Substitutions in a minibinder against a PqqD family protein

The target was a PqqD family protein with the sequence: MENKKYLLNTEKVLFTPLEEEGVLYAIEENKYISLNTTYTSIIQYVTDGLDFNTIVAKLMEEYEVDQEVCKVQLNSVISDLIAKDYINEATV

The starting minibinder had the sequence: NLNVEANEEEFASEVPLDGGFDEVPDSLRGRLGNLLNALVDIPGRPEAQQLRFLALFERFVEAYRSRIPEEVAERVLEEIREAREEVLAQ

A model of the two together, with the target as the first chain:
Amino acid sequence: MENKKYLLNTEKVLFTPLEEEGVLYAIEENKYISLNTTYTSIIQYVTDGLDFNTIVAKLMEEYEVDQEVCKVQLNSVISDLIAKDYINEATV
Amino acid sequence: NLNVEANEEEFASEVPLDGGFDEVPDSLRGRLGNLLNALVDIPGRPEAQQLRFLALFERFVEAYRSRIPEEVAERVLEEIREAREEVLAQ
Repeated sequence: MENKKYLLNTEKVLFTPLEEEGVLYAIEENKYISLNTTYTSIIQYVTDGLDFNTIVAKLMEEYEVDQEVCKVQLNSVISDLIAKDYINEATV
Repeated sequence: NLNVEANEEEFASEVPLDGGFDEVPDSLRGRLGNLLNALVDIPGRPEAQQLRFLALFERFVEAYRSRIPEEVAERVLEEIREAREEVLAQ
């Protein structure tokens, strides 16, 4: 996970931020996922091409969170997105 | 501690695909059908949520515009535009 970059899988999911919140639309499942501000930031950073460690740094600037906790929570979100095939790991 | 929240919901409406989609590649036909079904389900949601979905669906059509017949893309974009006008008139 560390130093990995990710790509949004637009064949399966669409993402749109609206101000501080966002929505993921799962095209084949015909469902949507409403995201709070924190989740939306994570998705935005992932789709912007930031690597794992850079995203951690960004989140720590925005929130009062310990680095180890942030890494665990970010890894959980990213792993879930990969498992759903909503994002893919990019080659380094 | 990060406050990470996501809420999943399914679109409730089901509208069968009509004719006119025969020229759409099979891989996209189901996705367009799902989008059209979602458009039927948008009325009645909070206004901000309706606008987010309409923007999302417009981006979907634009992203796939080169892979579907132009008349299909234009028809779907017109449906989205009309839905947006109805939301803004509320």

All structures and binding effects described here were computed, and none was measured.

The first design introduced N7E in strand 1 and V40R in helix 1 of the starting binder, the initial template, which had no reliable placement on the target. Its predicted association was on par with the template's. It could not be placed reliably either, and neither substitution was kept.

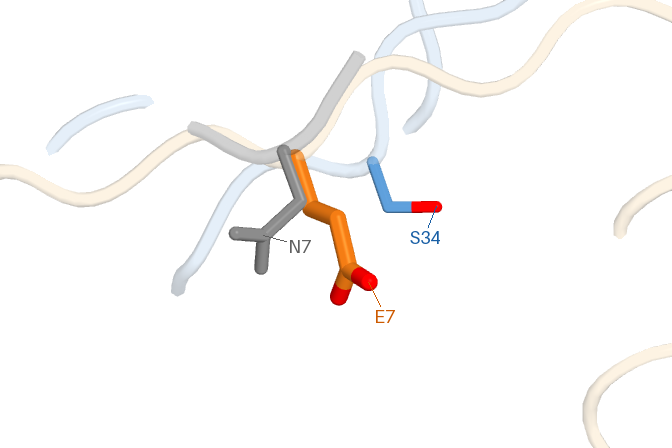
N7E near target S34, with the old side chain in gray, the new one in orange and the target in blue. The close-ups each come from a single predicted structure, whose polar contacts are dashed; the text follows the consensus of the predictions, so the two can differ.

Y64R replaced a helix 2 tyrosine whose contacts were likewise undefined. In the model, it appeared to improve binding, and this design became the template. The binder now took a defined position, with R64 forming a salt bridge to target E11. A basic side chain facing this carboxylate probably helped anchor the helix.

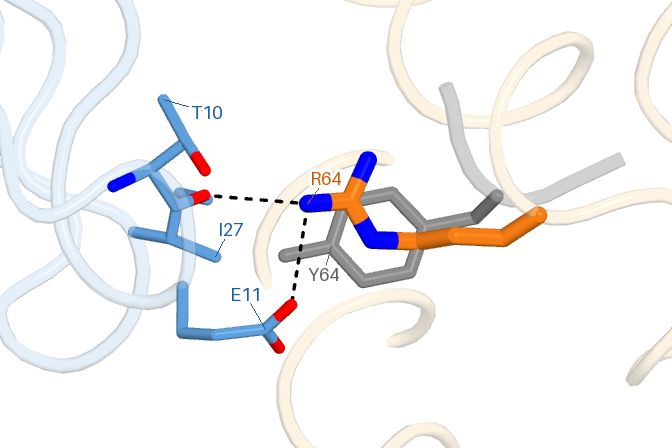
Y64R with target T10, E11 and I27.

L35F enlarged a helix 1 leucine that rested against target Y25 and I27. In predicted binding, it made the binder inferior to the template. The defined binding mode was lost, perhaps because the rigid ring did not fit the space that leucine had occupied.

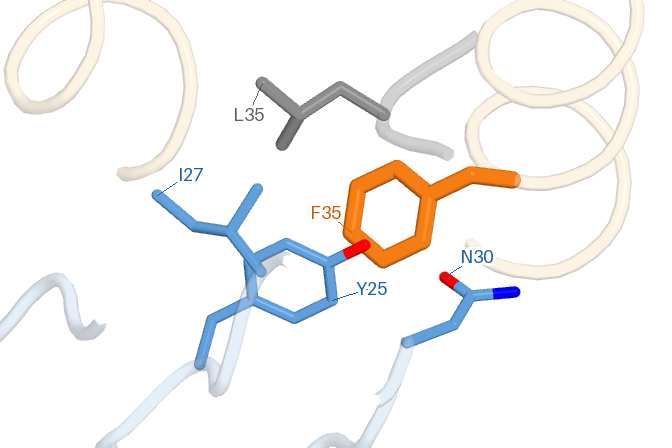
L35F overlaid on the earlier pose, with target Y25, I27 and N30.

L56S shortened a helix 2 side chain that touched target L14. The substitution was expected to make little difference to binding and was not kept. Serine still reached L14, while binder R31 and L35 gained packing against target E11 and L14, respectively. A large hydrophobic residue seemed unnecessary here.

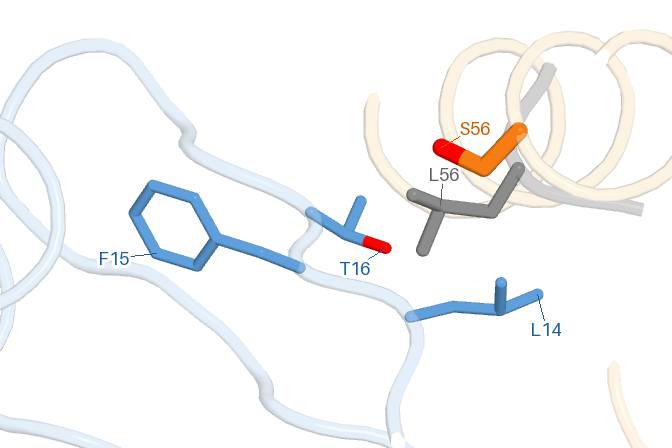
L56S with target L14, F15 and T16, the old binder overlaid on the new pose.

R31E reversed the charge of a helix 1 arginine that formed a salt bridge with target E11, hydrogen-bonded to its backbone and lay against target I27 and E28. Predicted association was disfavored relative to the template. No reliable complex emerged, probably because glutamate was repelled by this acidic patch.

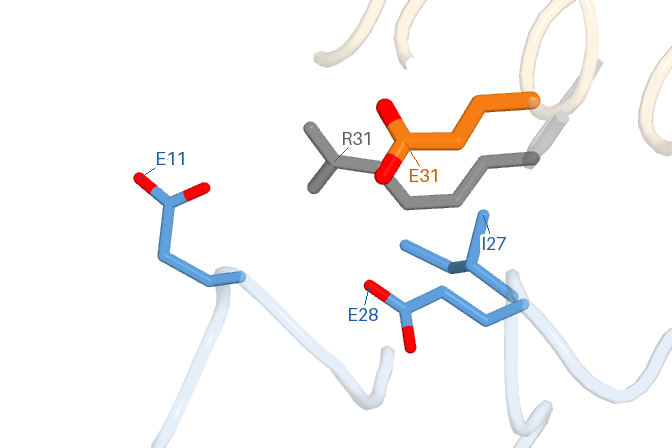
R31E with target E11, I27 and E28.

N1H altered the binder's first residue, whose backbone hydrogen-bonded to that of target E64. In the model, it appeared to leave the binder worse at binding. The variant's position was uncertain, which the original contact did not explain, since histidine offers the same backbone groups.

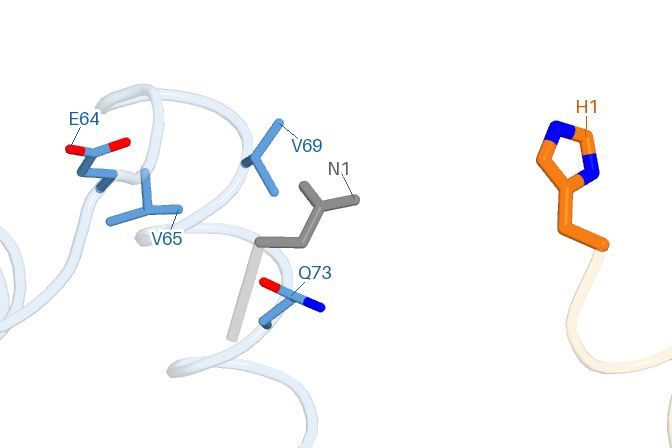
N1H overlaid on the earlier pose, with target E64, V65, V69 and Q73.

V4F and E10Y were introduced together. Binder V4, in the N-terminal loop, contacted target Y39 and V77, and E10, in strand 1, lay against target K31. In predicted binding, the pair left the binder level with the template and was not retained. F4 additionally reached target T38, I42 and Q73, and Y10 stayed on K31. Binder L2 and N3 lost contacts with target T38, possibly offsetting the ring's wider reach.

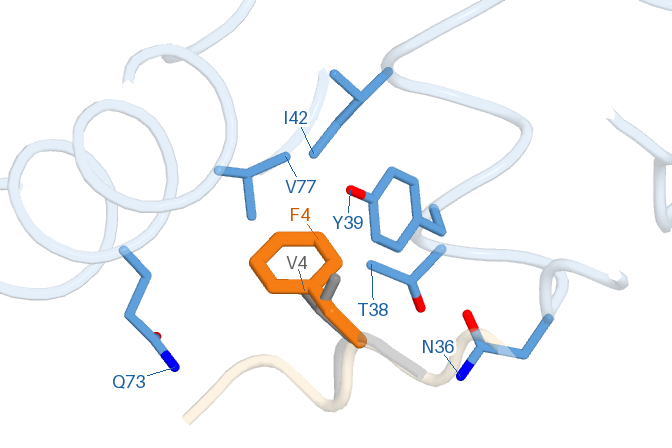
V4F with target N36, T38, Y39, I42, Q73 and V77.

E5D shortened a strand 1 residue that touched target N36 and hydrogen-bonded to it through the backbone. Binding was expected to be about the same, and the template was unchanged. Aspartate preserved these contacts, and binder V4 added one with target T38. Side-chain length probably mattered little to a pairing made largely by the main chain.

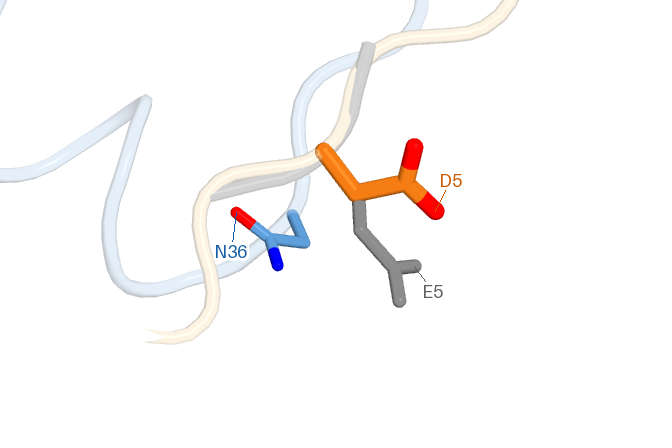
E5D with target N36.

E10Q and R64H changed the binder residues that lay against target K31 and formed a salt bridge with target E11, respectively. Predicted association was on par with the template's, and neither was kept. Q10 hydrogen-bonded to the backbone of target E29 and N30, and H64 to target E11. A hydrogen bond may have sufficed at position 64, or Q10 may have compensated for the lost salt bridge.

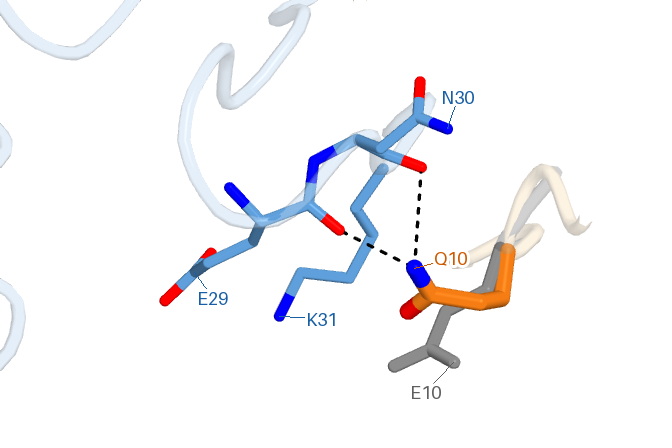
E10Q with target E29, N30 and K31.

N7I replaced a strand 1 asparagine whose backbone paired with that of target S34. In the model, it appeared to improve binding, and it was carried forward. I7 only grazed target I33 and S34, binder F11 gained contact with target K31, and binder E5 lost its contacts with target N36. These changes did not clearly explain the gain, although the preference of β-branched residues for strands may have contributed.

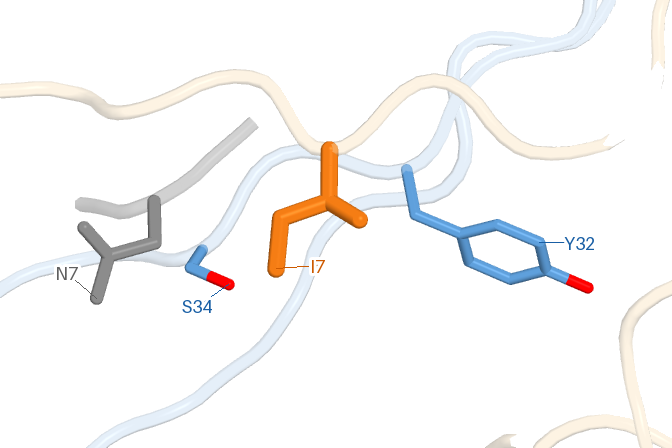
N7I with target Y32 and S34, the old binder overlaid on the new pose.

L2Y and L35N replaced a loop leucine touching target T38 and the helix 1 leucine on target Y25 and I27. In predicted binding, they made the binder far inferior to the template. It no longer docked reliably. A polar amide probably suited that hydrophobic patch poorly, but the bulkier Y2 could also have been responsible.

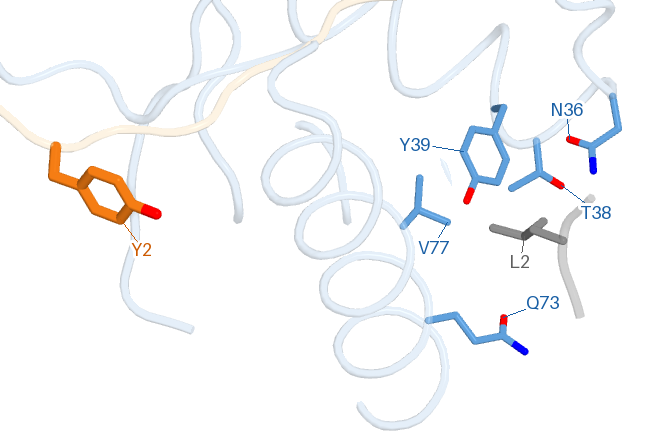
L2Y overlaid on the earlier pose, with target N36, T38, Y39, Q73 and V77.

E8M and A38S altered a strand 1 glutamate that brushed target Y32 and a helix 1 alanine set against target Y25. Together they were expected to make binding much weaker. No dependable placement remained. Either a hydroxyl pressed against the aromatic ring or the loss of negative charge near target K31 could have been the cause.

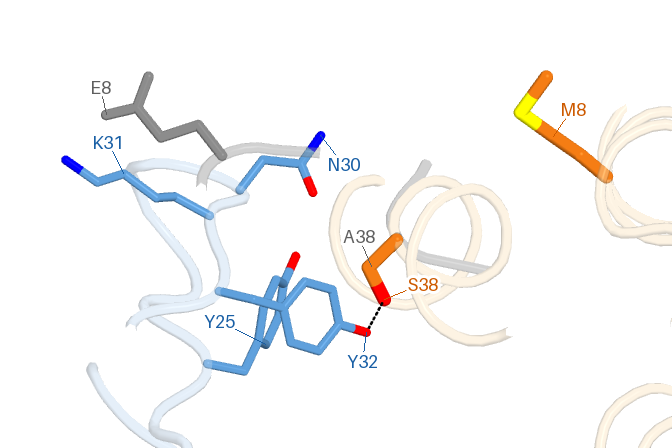
A38S and E8M with target Y25, N30, K31 and Y32.

R45F replaced a loop arginine that lay against target Y32. Predicted association was strongly disfavored relative to the template. The complex became poorly defined. Arginine can pair its positive charge with an aromatic face while staying solvated, a role that phenylalanine may have been unable to fill.

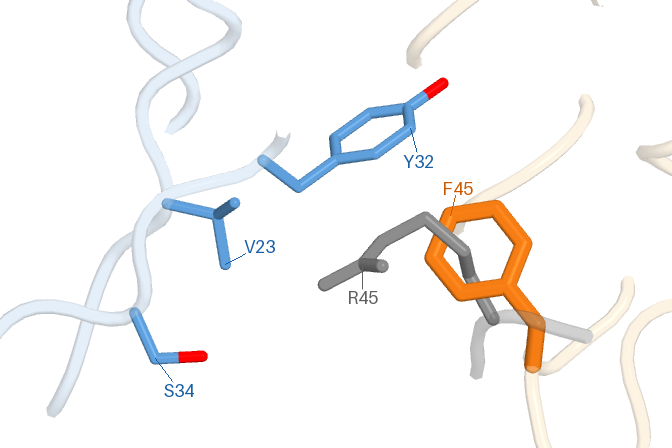
R45F overlaid on the earlier pose, with target V23, Y32 and S34.

A6G and Q49M changed a strand 1 alanine with no consistent target contact and a helix 2 glutamine touching target L18 and V23. In the model, they appeared to worsen binding. M49 kept the same partners, G6 lightly touched target N36, and binder P46 gained contact with target L18. The contacts did not explain the decline, although glycine may have loosened the strand.

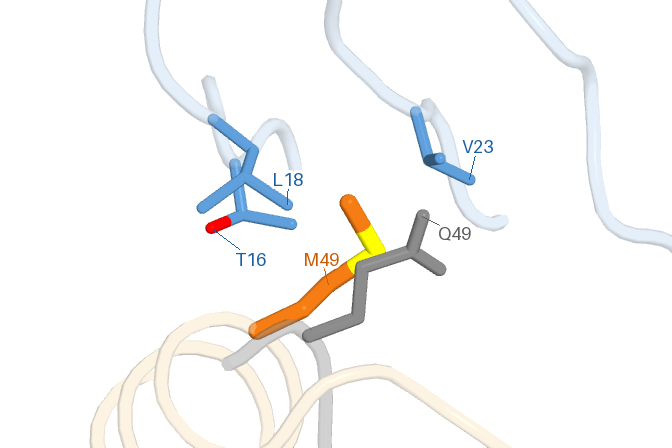
Q49M with target T16, L18 and V23.

N3E placed a charge on a loop residue whose backbone hydrogen-bonded to target N36. In predicted binding, it made the binder inferior to the template. Yet E3 added a backbone hydrogen bond to target T38, and binder L2, E9 and P46 gained contacts with target V65, I33 and L18, respectively. These gains left the result unexplained, though extra negative charge may have been unfavorable against an acidic target.

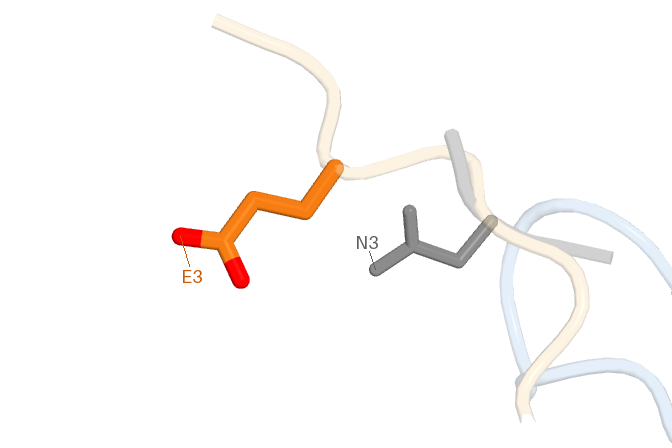
N3E, with the old binder overlaid on the new pose and no target residue close enough to draw.

L35I and F60Y changed the helix 1 leucine on target Y25 and I27 and a helix 2 phenylalanine that also touched I27. Together they were expected to make binding much tighter, and this design became the template. Y60 kept the I27 contact, lay against target E11 and hydrogen-bonded to its backbone, whereas I35 only skimmed Y25 and I27. Binder R31 lost its hydrogen bond to the E11 backbone, binder E5 paired again with target N36, and binder V4 reached target T38. The new hydroxyl was a plausible source of the gain, but neither substitution was tested alone.

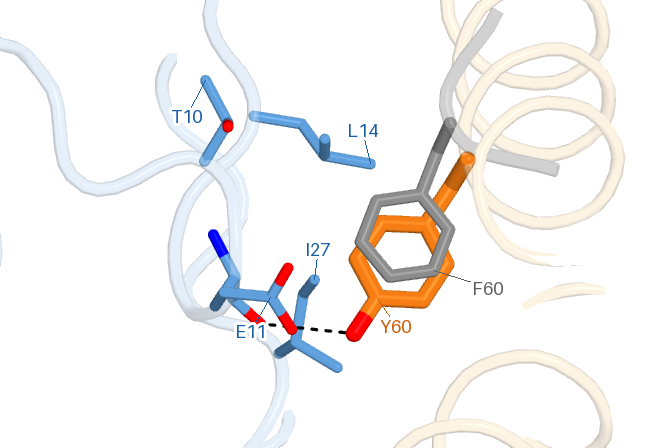
F60Y with target T10, E11, L14 and I27.

A48I enlarged a helix 2 alanine in marginal contact with target L18. Predicted association was strongly disfavored relative to the template. I48 settled against L18, but strand 1 rearranged. Binder E5 lost its pairing with target N36, binder A6 left target Y39, binder I7 met target I33 and Y39, and binder E8 paired with target S34. The added bulk may have pushed the strand into a poorer register.

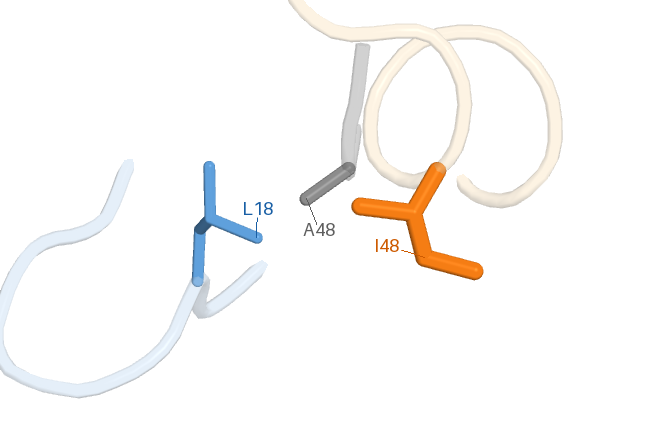
A48I with target L18, the old binder overlaid on the new pose.

The best design carried N7I, L35I, F60Y and Y64R, had a confidently modelled interface and was predicted to bind far better than the starting binder. Its sequence was: NLNVEAIEEEFASEVPLDGGFDEVPDSLRGRLGNILNALVDIPGRPEAQQLRFLALFERYVEARRSRIPEEVAERVLEEIREAREEVLAQ

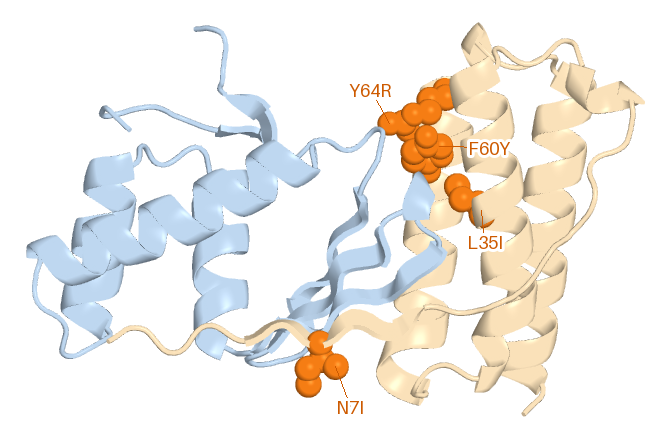
The final complex, with the target in pale blue, the binder in pale orange and the substituted side chains as orange spheres.

Overall, the predictions favored basic and hydrogen-bonding side chains around target E11. Binder R31, R64 and R67 formed salt bridges with it, and Y60 combined aromatic packing with a hydrogen bond to its backbone. The adjacent surface of target L14, L18, V23, Y25, I27 and Y32 was matched by aromatic binder F11, F53 and F57, a small A38, an aliphatic residue at position 35 and the long side chains of R45, Q49 and R52. The predictions also favored backbone pairing of binder positions 5, 7, 9 and 11 with target N36, S34, Y32 and N30. Alongside that pairing, hydrophobic binder L2 and V4 sat near target T38, and binder E8 formed salt bridges with target K31 and K84.

The predictions disfavored glutamate at binder positions 3 and 31, phenylalanine at 35 and 45, histidine at 1 and isoleucine at 48. Polar residues at 35 or 38 and glycine at 6 were also suspect, although each was tested only alongside another substitution. Added contacts alone were a poor guide to predicted binding.